# A two-helix minibinder against a Spirochaetota flavodoxin-like protein

The binder covers a surface made of a helix, a neighbouring strand and their adjoining loops on a flavodoxin-like domain-containing protein from Spirochaetota.

Target sequence: MRAAVVFFEGKNRAKTLEVAKGLAQGIESKGHQVDIIDGDRDVNSKLTMYQYIAVGASALTTFGGKIPEHVPKFLSNSGIIAGKRSFAFAVKGGLRIGKTLSTIMKAMEHEGMFLKYSEVLSSAVEAEAIGKRLHIE

Starting binder, 68 residues: NKTEELEEFALELLQEHIEWKDAVEKLKKKGLLSKEDLKEYKKAIKDFWKLVDEIDEEIDEEIEKEAQ

Predicted complex (target, then binder):
């Protein structure tokens, strides 16, 4: 199957990207194709071709849990994503990680994506372990 | 501390929401939900996000109290 890992850079792009890469590696180890998409840079990306979509971010600030306002805009402009099986993740790096995760989930549900799992991820190693366990079929 | 407990509670609610929706969607696929059930389902989703917003506000207030 073909999956996308869409990440939004937040305060710490390097850590968020490493987590996204770890997640992709775990999914690939189960025989799936995975594209990593930087939602802050590849703003015109279309997600229609993917059967499974992971969306993740880290917070914009240390003390707030906010994610960029363009996250819902990216999703609304990404093609046909309603009903697709999906995974929401927040990259640990601030005080309000639950608000970061809930904000991502709320945006994904607004587009009609079918959330199958959500997780707070701290490292690429943890993300790889989670990616191996996802039920993408 | 209270802030950490509220955050853990919120994270558990997010996971329970996913599991609850998955169970309801299975019933929906089997054709076991009436039109009234579907309306209640949509309302329950809206009410869930209102609850999350209220918990987020409570956590922010607790952080502000702890900073004083």
């Amino acid at each position: 199957m073909r999956a996308a890992v869409v990440f939004f850079e937040g305060k710490n792009r390097a850590k968020t990207l490493e987590v996204a890469k770890g997640l992709a590696q775990g999914i690939e180890s189960k025989g799936h194709q995975v594209d990593i998409i930087d939602g802050d840079r590849d703003v015109n990306s279309k997600l229609t071709m993917y059967q499974y979509i992971a969306v993740g971010a880290s917070a914009l600030t240390t003390f707030g849990g906010k994610i960029p306002e363009h996250v819902p805009k990216f999703l609304s402009n990404s093609g046909i994503i309603a009903g697709k099986r999906s995974f929401a993740f927040a990259v640990k790096g601030g005080l309000r990680i639950g608000k970061t995760l809930s904000t991502i989930m709320k945006a994904m549900e607004h587009e009609g994506m079918f959330l199958k799992y959500s997780e707070v991820l701290s490292s690429a190693v943890e993300a790889e372990a989670i990616g191996k366990r996802l039920h993408i079929e | 501390n209270k802030t950490e407990e509220l955050e853990e509670f919120a994270l558990e609610l997010l996971q329970e929401h996913i599991e609850w929706k998955d169970a309801v969607e299975k019933l929906k696929k089997k054709g076991l939900l009436s039109k009234e059930d579907l309306k209640e389902y949509k309302k329950a989703i809206k009410d869930f996000w209102k609850l999350v917003d209220e918990i987020d506000e409570e956590i922010d207030e607790e952080i502000e109290k702890e900073a004083q």

On the target, Leu101, Met105 and Val120 offer nonpolar surface, while Arg96, Lys99, Lys106, Glu109 and Lys116 carry charges. The binder's first helix meets both the helix and the strand, and its second runs along the target helix toward Arg96.

All structures and binding effects described here are computed predictions, not laboratory measurements. Each candidate is made from, and compared with, the template, meaning the best design so far. Mutations are always in the binder.

## 1. Ile18Phe/Asp56Glu

Ile18Phe/Asp56Glu is strongly disfavored by the calculation. In the template, Ile18 on the first helix nestles against target Met105 and the stretch from Leu115 to Ser118, while Asp56 on the second forms a salt bridge with target Arg96. The candidate cannot be placed reliably on the target. A phenyl ring may be too bulky here, but neither mutation is tested alone.

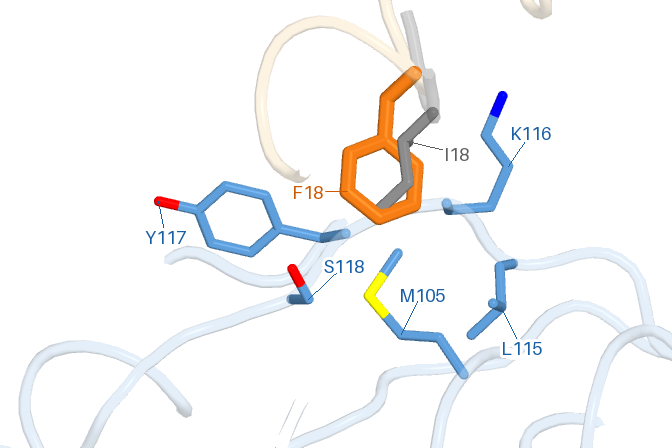
Ile18Phe beside target Met105 and Leu115 to Ser118, with the old side chain gray, the new one orange and target residues blue. Dashes in these pictures mark polar contacts in a single prediction; only those that persist from model to model count as bonds in the text.

## 2. Leu11Met/Glu25Lys

Leu11Met/Glu25Lys underperforms in silico. On the first helix, Met11 keeps the leucine's contact with target Val120 but trades Gly98 for Leu101, and Lys25 rests on target Phe114 as the glutamate does. Binder Gln15 also loses its hold on target Tyr117 and Ser118, so a poorer fit along the strand may contribute.

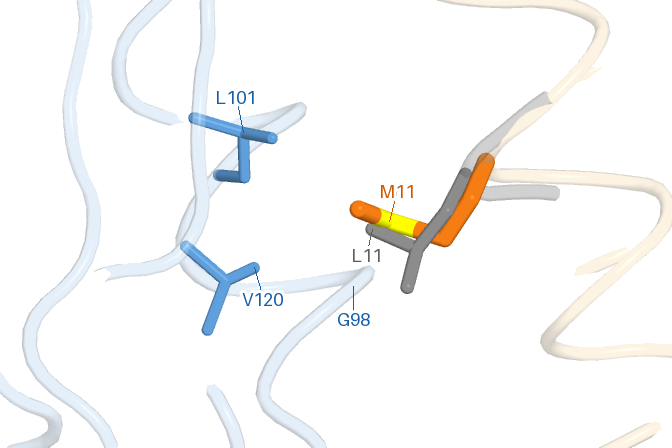
Leu11Met with target Gly98, Leu101 and Val120.

## 3. Leu14Thr/Asp56Gln

For Leu14Thr/Asp56Gln, the predicted effect is strongly negative. Binder Leu14 normally covers Leu101, Ser102 and Met105 on the target helix. Threonine is shorter and more polar, and glutamine removes a charge facing target Arg96. Either could be costly, but no dependable model of this complex emerges to show the new contacts.

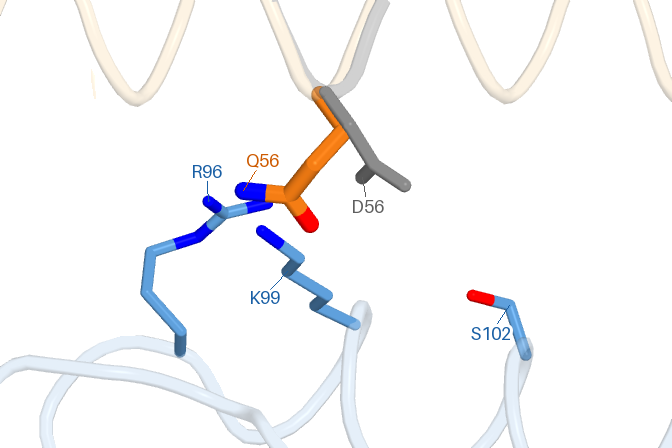
Asp56Gln, overlaid on the template's pose, near target Arg96, Lys99 and Ser102.

## 4. Leu14Trp/Glu25Trp

Leu14Trp/Glu25Trp underperforms by a wide margin in silico. Trp14 retains the leucine's partners and adds a hydrogen bond to the backbone of target Gly98, while Trp25 stays against target Phe114. However, binder Gln15 loses its bond to target Ser118, and binder His17 its packing against target Glu109. The large rings may keep neighbouring side chains from settling.

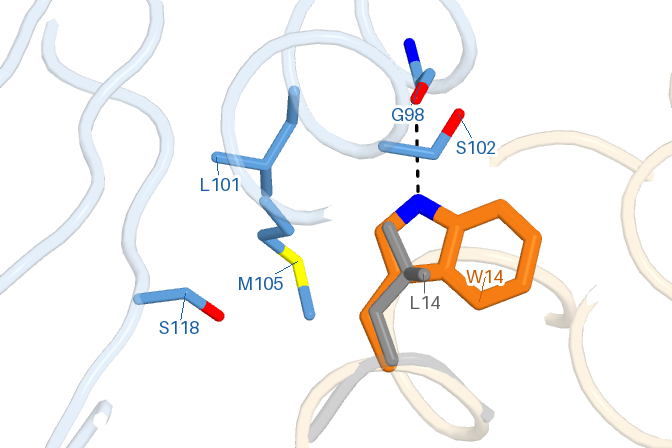
Leu14Trp among target Gly98, Leu101, Ser102, Met105 and Ser118.

## 5. Glu16Leu/His17Tyr

The predicted effect of Glu16Leu/His17Tyr is neutral, and the template stays. Position 16 makes no lasting target contact with either side chain. Tyr17, like the histidine, lies against target Glu109 and hydrogen-bonds to it, which suggests that another polar ring can serve here. Some packing elsewhere against target Tyr117 and Glu109 disappears without evident net cost.

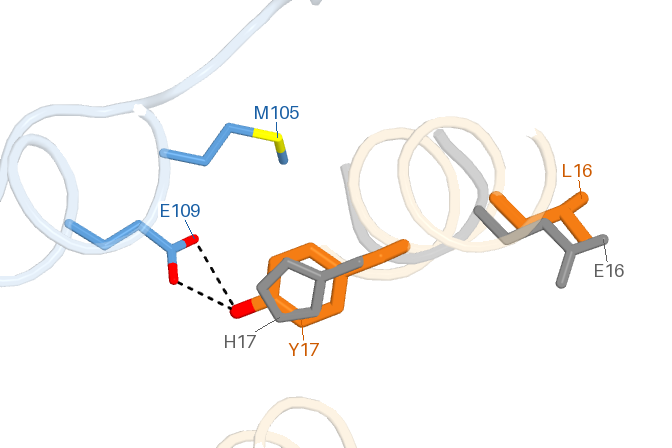
His17Tyr and Glu16Leu with target Met105 and Glu109.

## 6. Asp56Tyr/Asp60Glu

The calculation heavily disfavors Asp56Tyr/Asp60Glu. Tyr56 gives up the salt bridge to target Arg96 and bonds to the backbone of target Gly98 and Lys99. One turn along, Glu60 keeps the aspartate's bridge to Arg96 but drops the one to Lys99. Binder Glu7 and Ile59 also lose interactions with Arg96, so disruption around this basic patch is a likely cause.

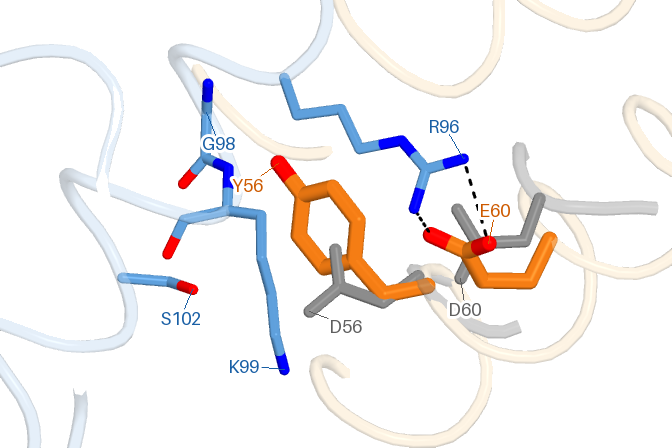
Asp56Tyr and Asp60Glu near target Arg96, Gly98, Lys99 and Ser102.

## 7. Ile18Arg/Ile63Val

Ile18Arg/Ile63Val has a large negative predicted effect. Arg18 hydrogen-bonds to target Ser118 and the Lys116 backbone but leaves Met105, and binder Leu11 and Gln15 lose their strand contacts. Near the end of the second helix, the shorter Val63 only grazes target Arg96, on which the isoleucine rests. The new polar bonds apparently cannot repay the lost packing.

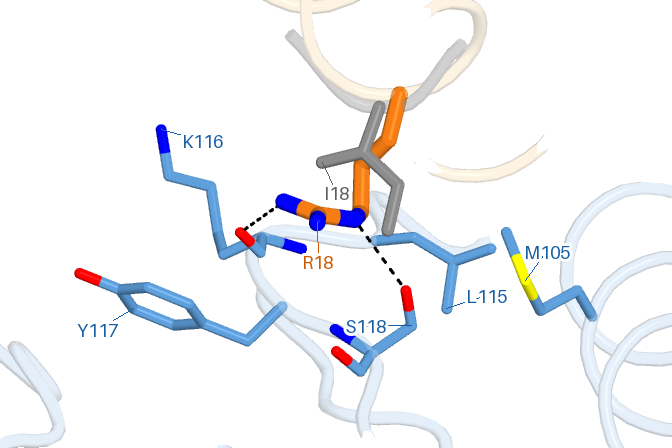
Ile18Arg with target Met105 and Leu115 to Ser118.

## 8. Ile18Met/Asp56Pro

Ile18Met/Asp56Pro falls far short of the template in silico, and its position on the target is uncertain. Methionine replaces a compact, branched side chain beside target Met105 with a flexible one. Proline removes an acid facing target Arg96 and, lacking a backbone amide hydrogen, may distort the second helix. Their shares cannot be separated.

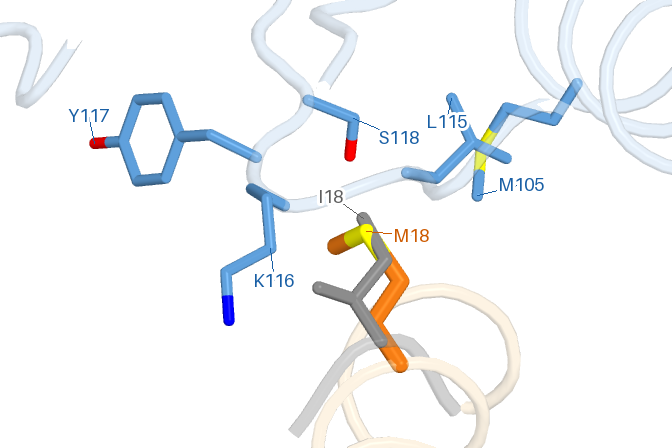
Ile18Met beside target Met105, Leu115, Lys116, Tyr117 and Ser118.

## 9. Glu7Tyr/Gln15Asp

Glu7Tyr/Gln15Asp is sharply disfavored by the calculation. Early in the template's first helix, Glu7 pairs with target Arg96 and bonds to the Gly98 backbone, while Gln15 reaches target Tyr117 and Ser118. Tyrosine cannot form that salt bridge, and aspartate has less reach than glutamine. With no trustworthy bound model, these remain chemical inferences.

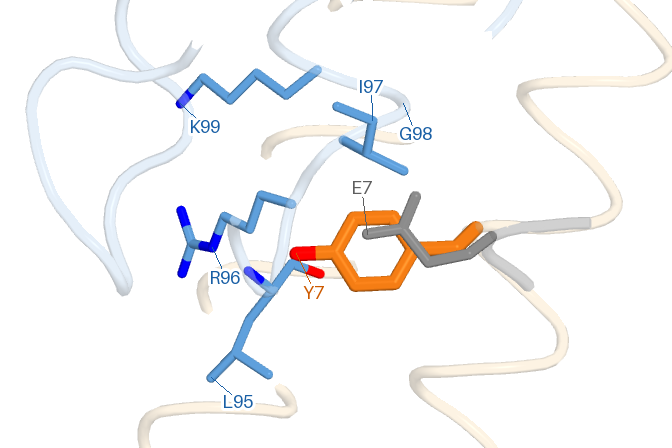
Glu7Tyr with the target segment from Leu95 to Lys99.

## 10. Trp49Arg/Asp56Tyr

With Trp49Arg/Asp56Tyr, the predicted effect is strongly negative. From the second helix, Trp49 spans target Ser102, Met105, Lys106 and Glu109. Arg49 touches Lys106 and forms a salt bridge with Glu109 but abandons the rest. Tyr56 again bonds to the target backbone, and neither it nor binder Glu7 forms a salt bridge with target Arg96. Despite new polar contacts elsewhere, the lost packing and charge pairing probably dominate.

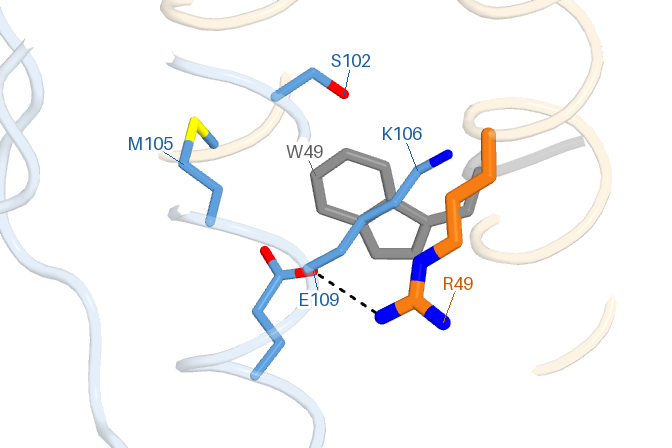
Trp49Arg facing target Ser102, Met105, Lys106 and Glu109.

## 11. Glu8Asn/Leu51Phe

Glu8Asn/Leu51Phe is about level with the template in silico and is not kept. The positions lie on different helices, and neither engages the target steadily before or after mutation, which fits the outcome. Binder Leu11 slips off target Val120 and binder Ile63 off target Arg96, with no clear penalty.

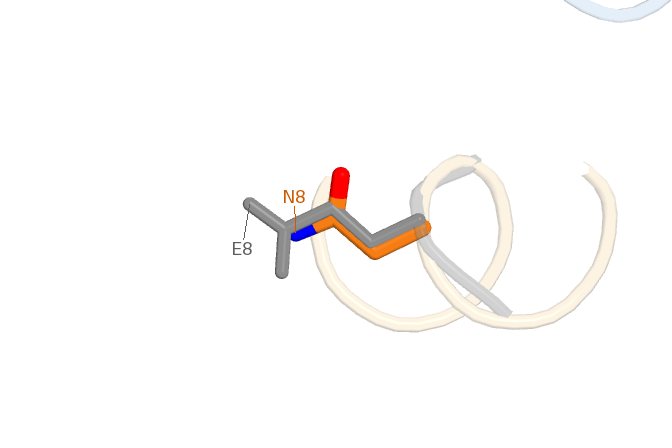
Glu8Asn, with no target residue near enough to draw.

## 12. Gln15Lys/Asp56Ser

The calculation is indifferent to Gln15Lys/Asp56Ser, so the template is unchanged. Lys15 exchanges target Tyr117 and Ser118 for a salt bridge with Glu119. Ser56 holds target Arg96 through a hydrogen bond instead of a salt bridge, and binder Asp60 loses target Lys99. A small polar residue thus seems tolerable at 56, although the new lysine pairing could mask a cost.

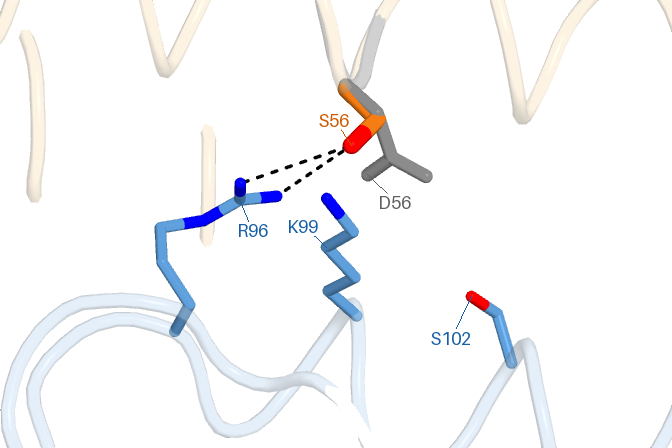
Asp56Ser with target Arg96, Lys99 and Ser102.

## 13. Glu36Lys/Tyr41Val

Glu36Lys/Tyr41Val outperforms the template in silico, and both mutations are carried forward. These second-helix positions have no persistent target contact in either design, and the only interface change is that binder Gln15 stops leaning on target Tyr117. The contacts do not explain the gain; an effect on the binder's own fold or charge is possible.

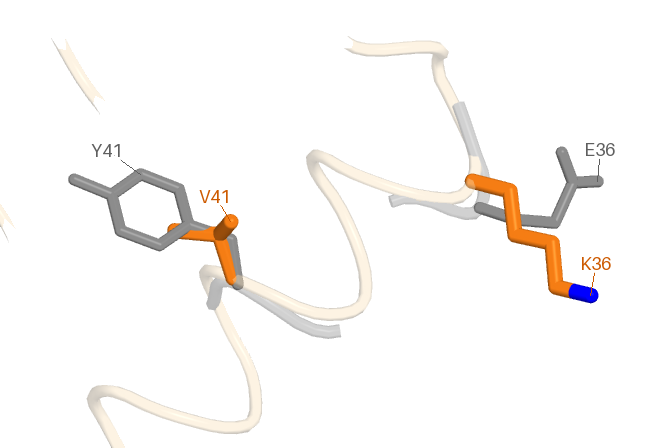
Glu36Lys and Tyr41Val, with no target residue close enough to show.

## 14. Asp22Glu/Glu25Leu

Asp22Glu/Glu25Leu greatly underperforms the new template in silico. Late in the first helix, Glu22 preserves the salt bridge to target Lys116 and adds contact with target Phe114, which Leu25 touches just as the glutamate does. Leucine would seem a natural partner for that ring, and the contacts leave the drop unexplained.

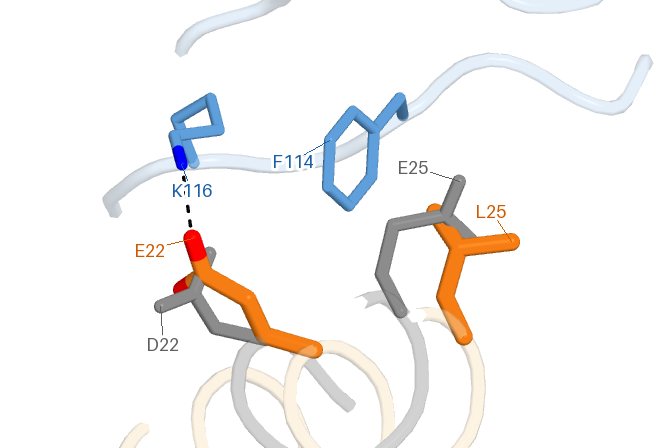
Asp22Glu and Glu25Leu beside target Phe114 and Lys116.

## 15. Ala10Leu/Ile45Val

Ala10Leu/Ile45Val is favored by the calculation and becomes the template. Where Ala10 has no stable contact, Leu10 extends from the first helix to target Gly98, whose lack of a side chain leaves room for close approach. Position 45 only brushes target Glu109 either way. The added packing plausibly outweighs small losses at target Lys116 and Glu109, but neither mutation is isolated.

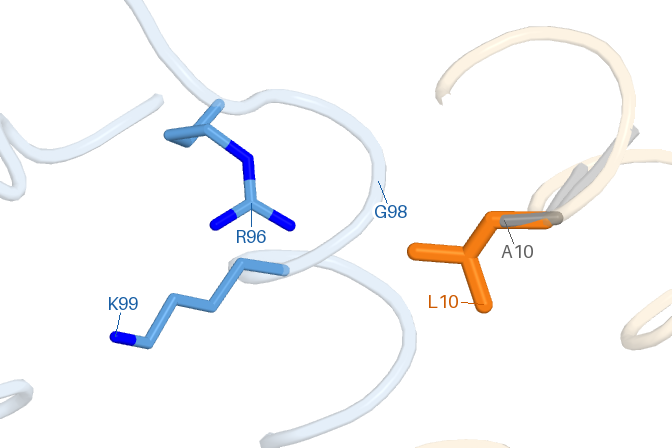
Ala10Leu near target Arg96, Gly98 and Lys99.

## 16. Gln15Lys/Asp22Glu

Gln15Lys/Asp22Glu makes little predicted difference and is not adopted. Lys15 loses the hydrogen bond to target Ser118, Glu22 maintains the bridge to target Lys116, and binder Ile63 loses contact with target Phe63. Since Asp22Glu is tolerated here, Glu25Leu is the likelier liability in candidate 14, though the templates and partner mutations differ.

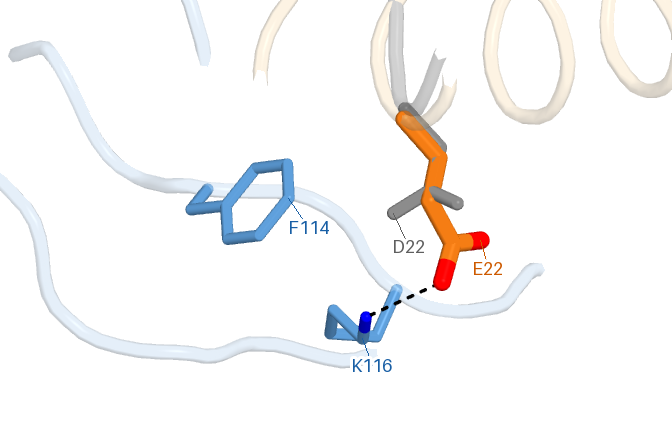
Asp22Glu with target Phe114 and Lys116.

## The resulting design and what the target wants

The best design carries Ala10Leu/Glu36Lys/Tyr41Val/Ile45Val. It far outperforms the starting binder in silico, and its interface is modelled with confidence.

Final sequence: NKTEELEEFLLELLQEHIEWKDAVEKLKKKGLLSKKDLKEVKKAVKDFWKLVDEIDEEIDEEIEKEAQ

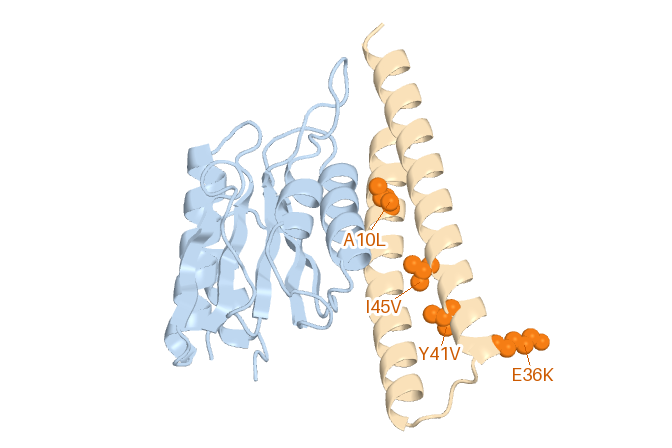
The final complex, with the target pale blue, the binder pale orange and side chains that differ from the start as orange spheres.

The predictions favor a hydrophobic centre in which binder Leu14, Ile18 and Trp49 surround target Met105. Every candidate that alters one of them is strongly disfavored, although each also carries a second mutation. Beside this centre, the preferred design places Leu10 and Leu11 over target Gly98.

Around the rim, the predictions favor complementary charge: binder Glu7, Asp56 and Asp60 at the patch formed by target Arg96 and Lys99, binder Asp53 opposite target Lys106, and an acid at 22 for target Lys116. Target Glu109 is met by binder Lys21 and a hydrogen-bonding ring at 17. Lysine at 15 and serine at 56 appear tolerable, and positions outside the interface are worth varying, since Glu36Lys/Tyr41Val helps without steady target contact.

Within the limits of paired mutations, the calculations argue against resizing the central side chains or making them polar, placing larger residues or proline at 56, and replacing binder Glu7 or Glu25. New hydrogen bonds do not rescue the candidates that disturb the central packing or the salt bridges around target Arg96.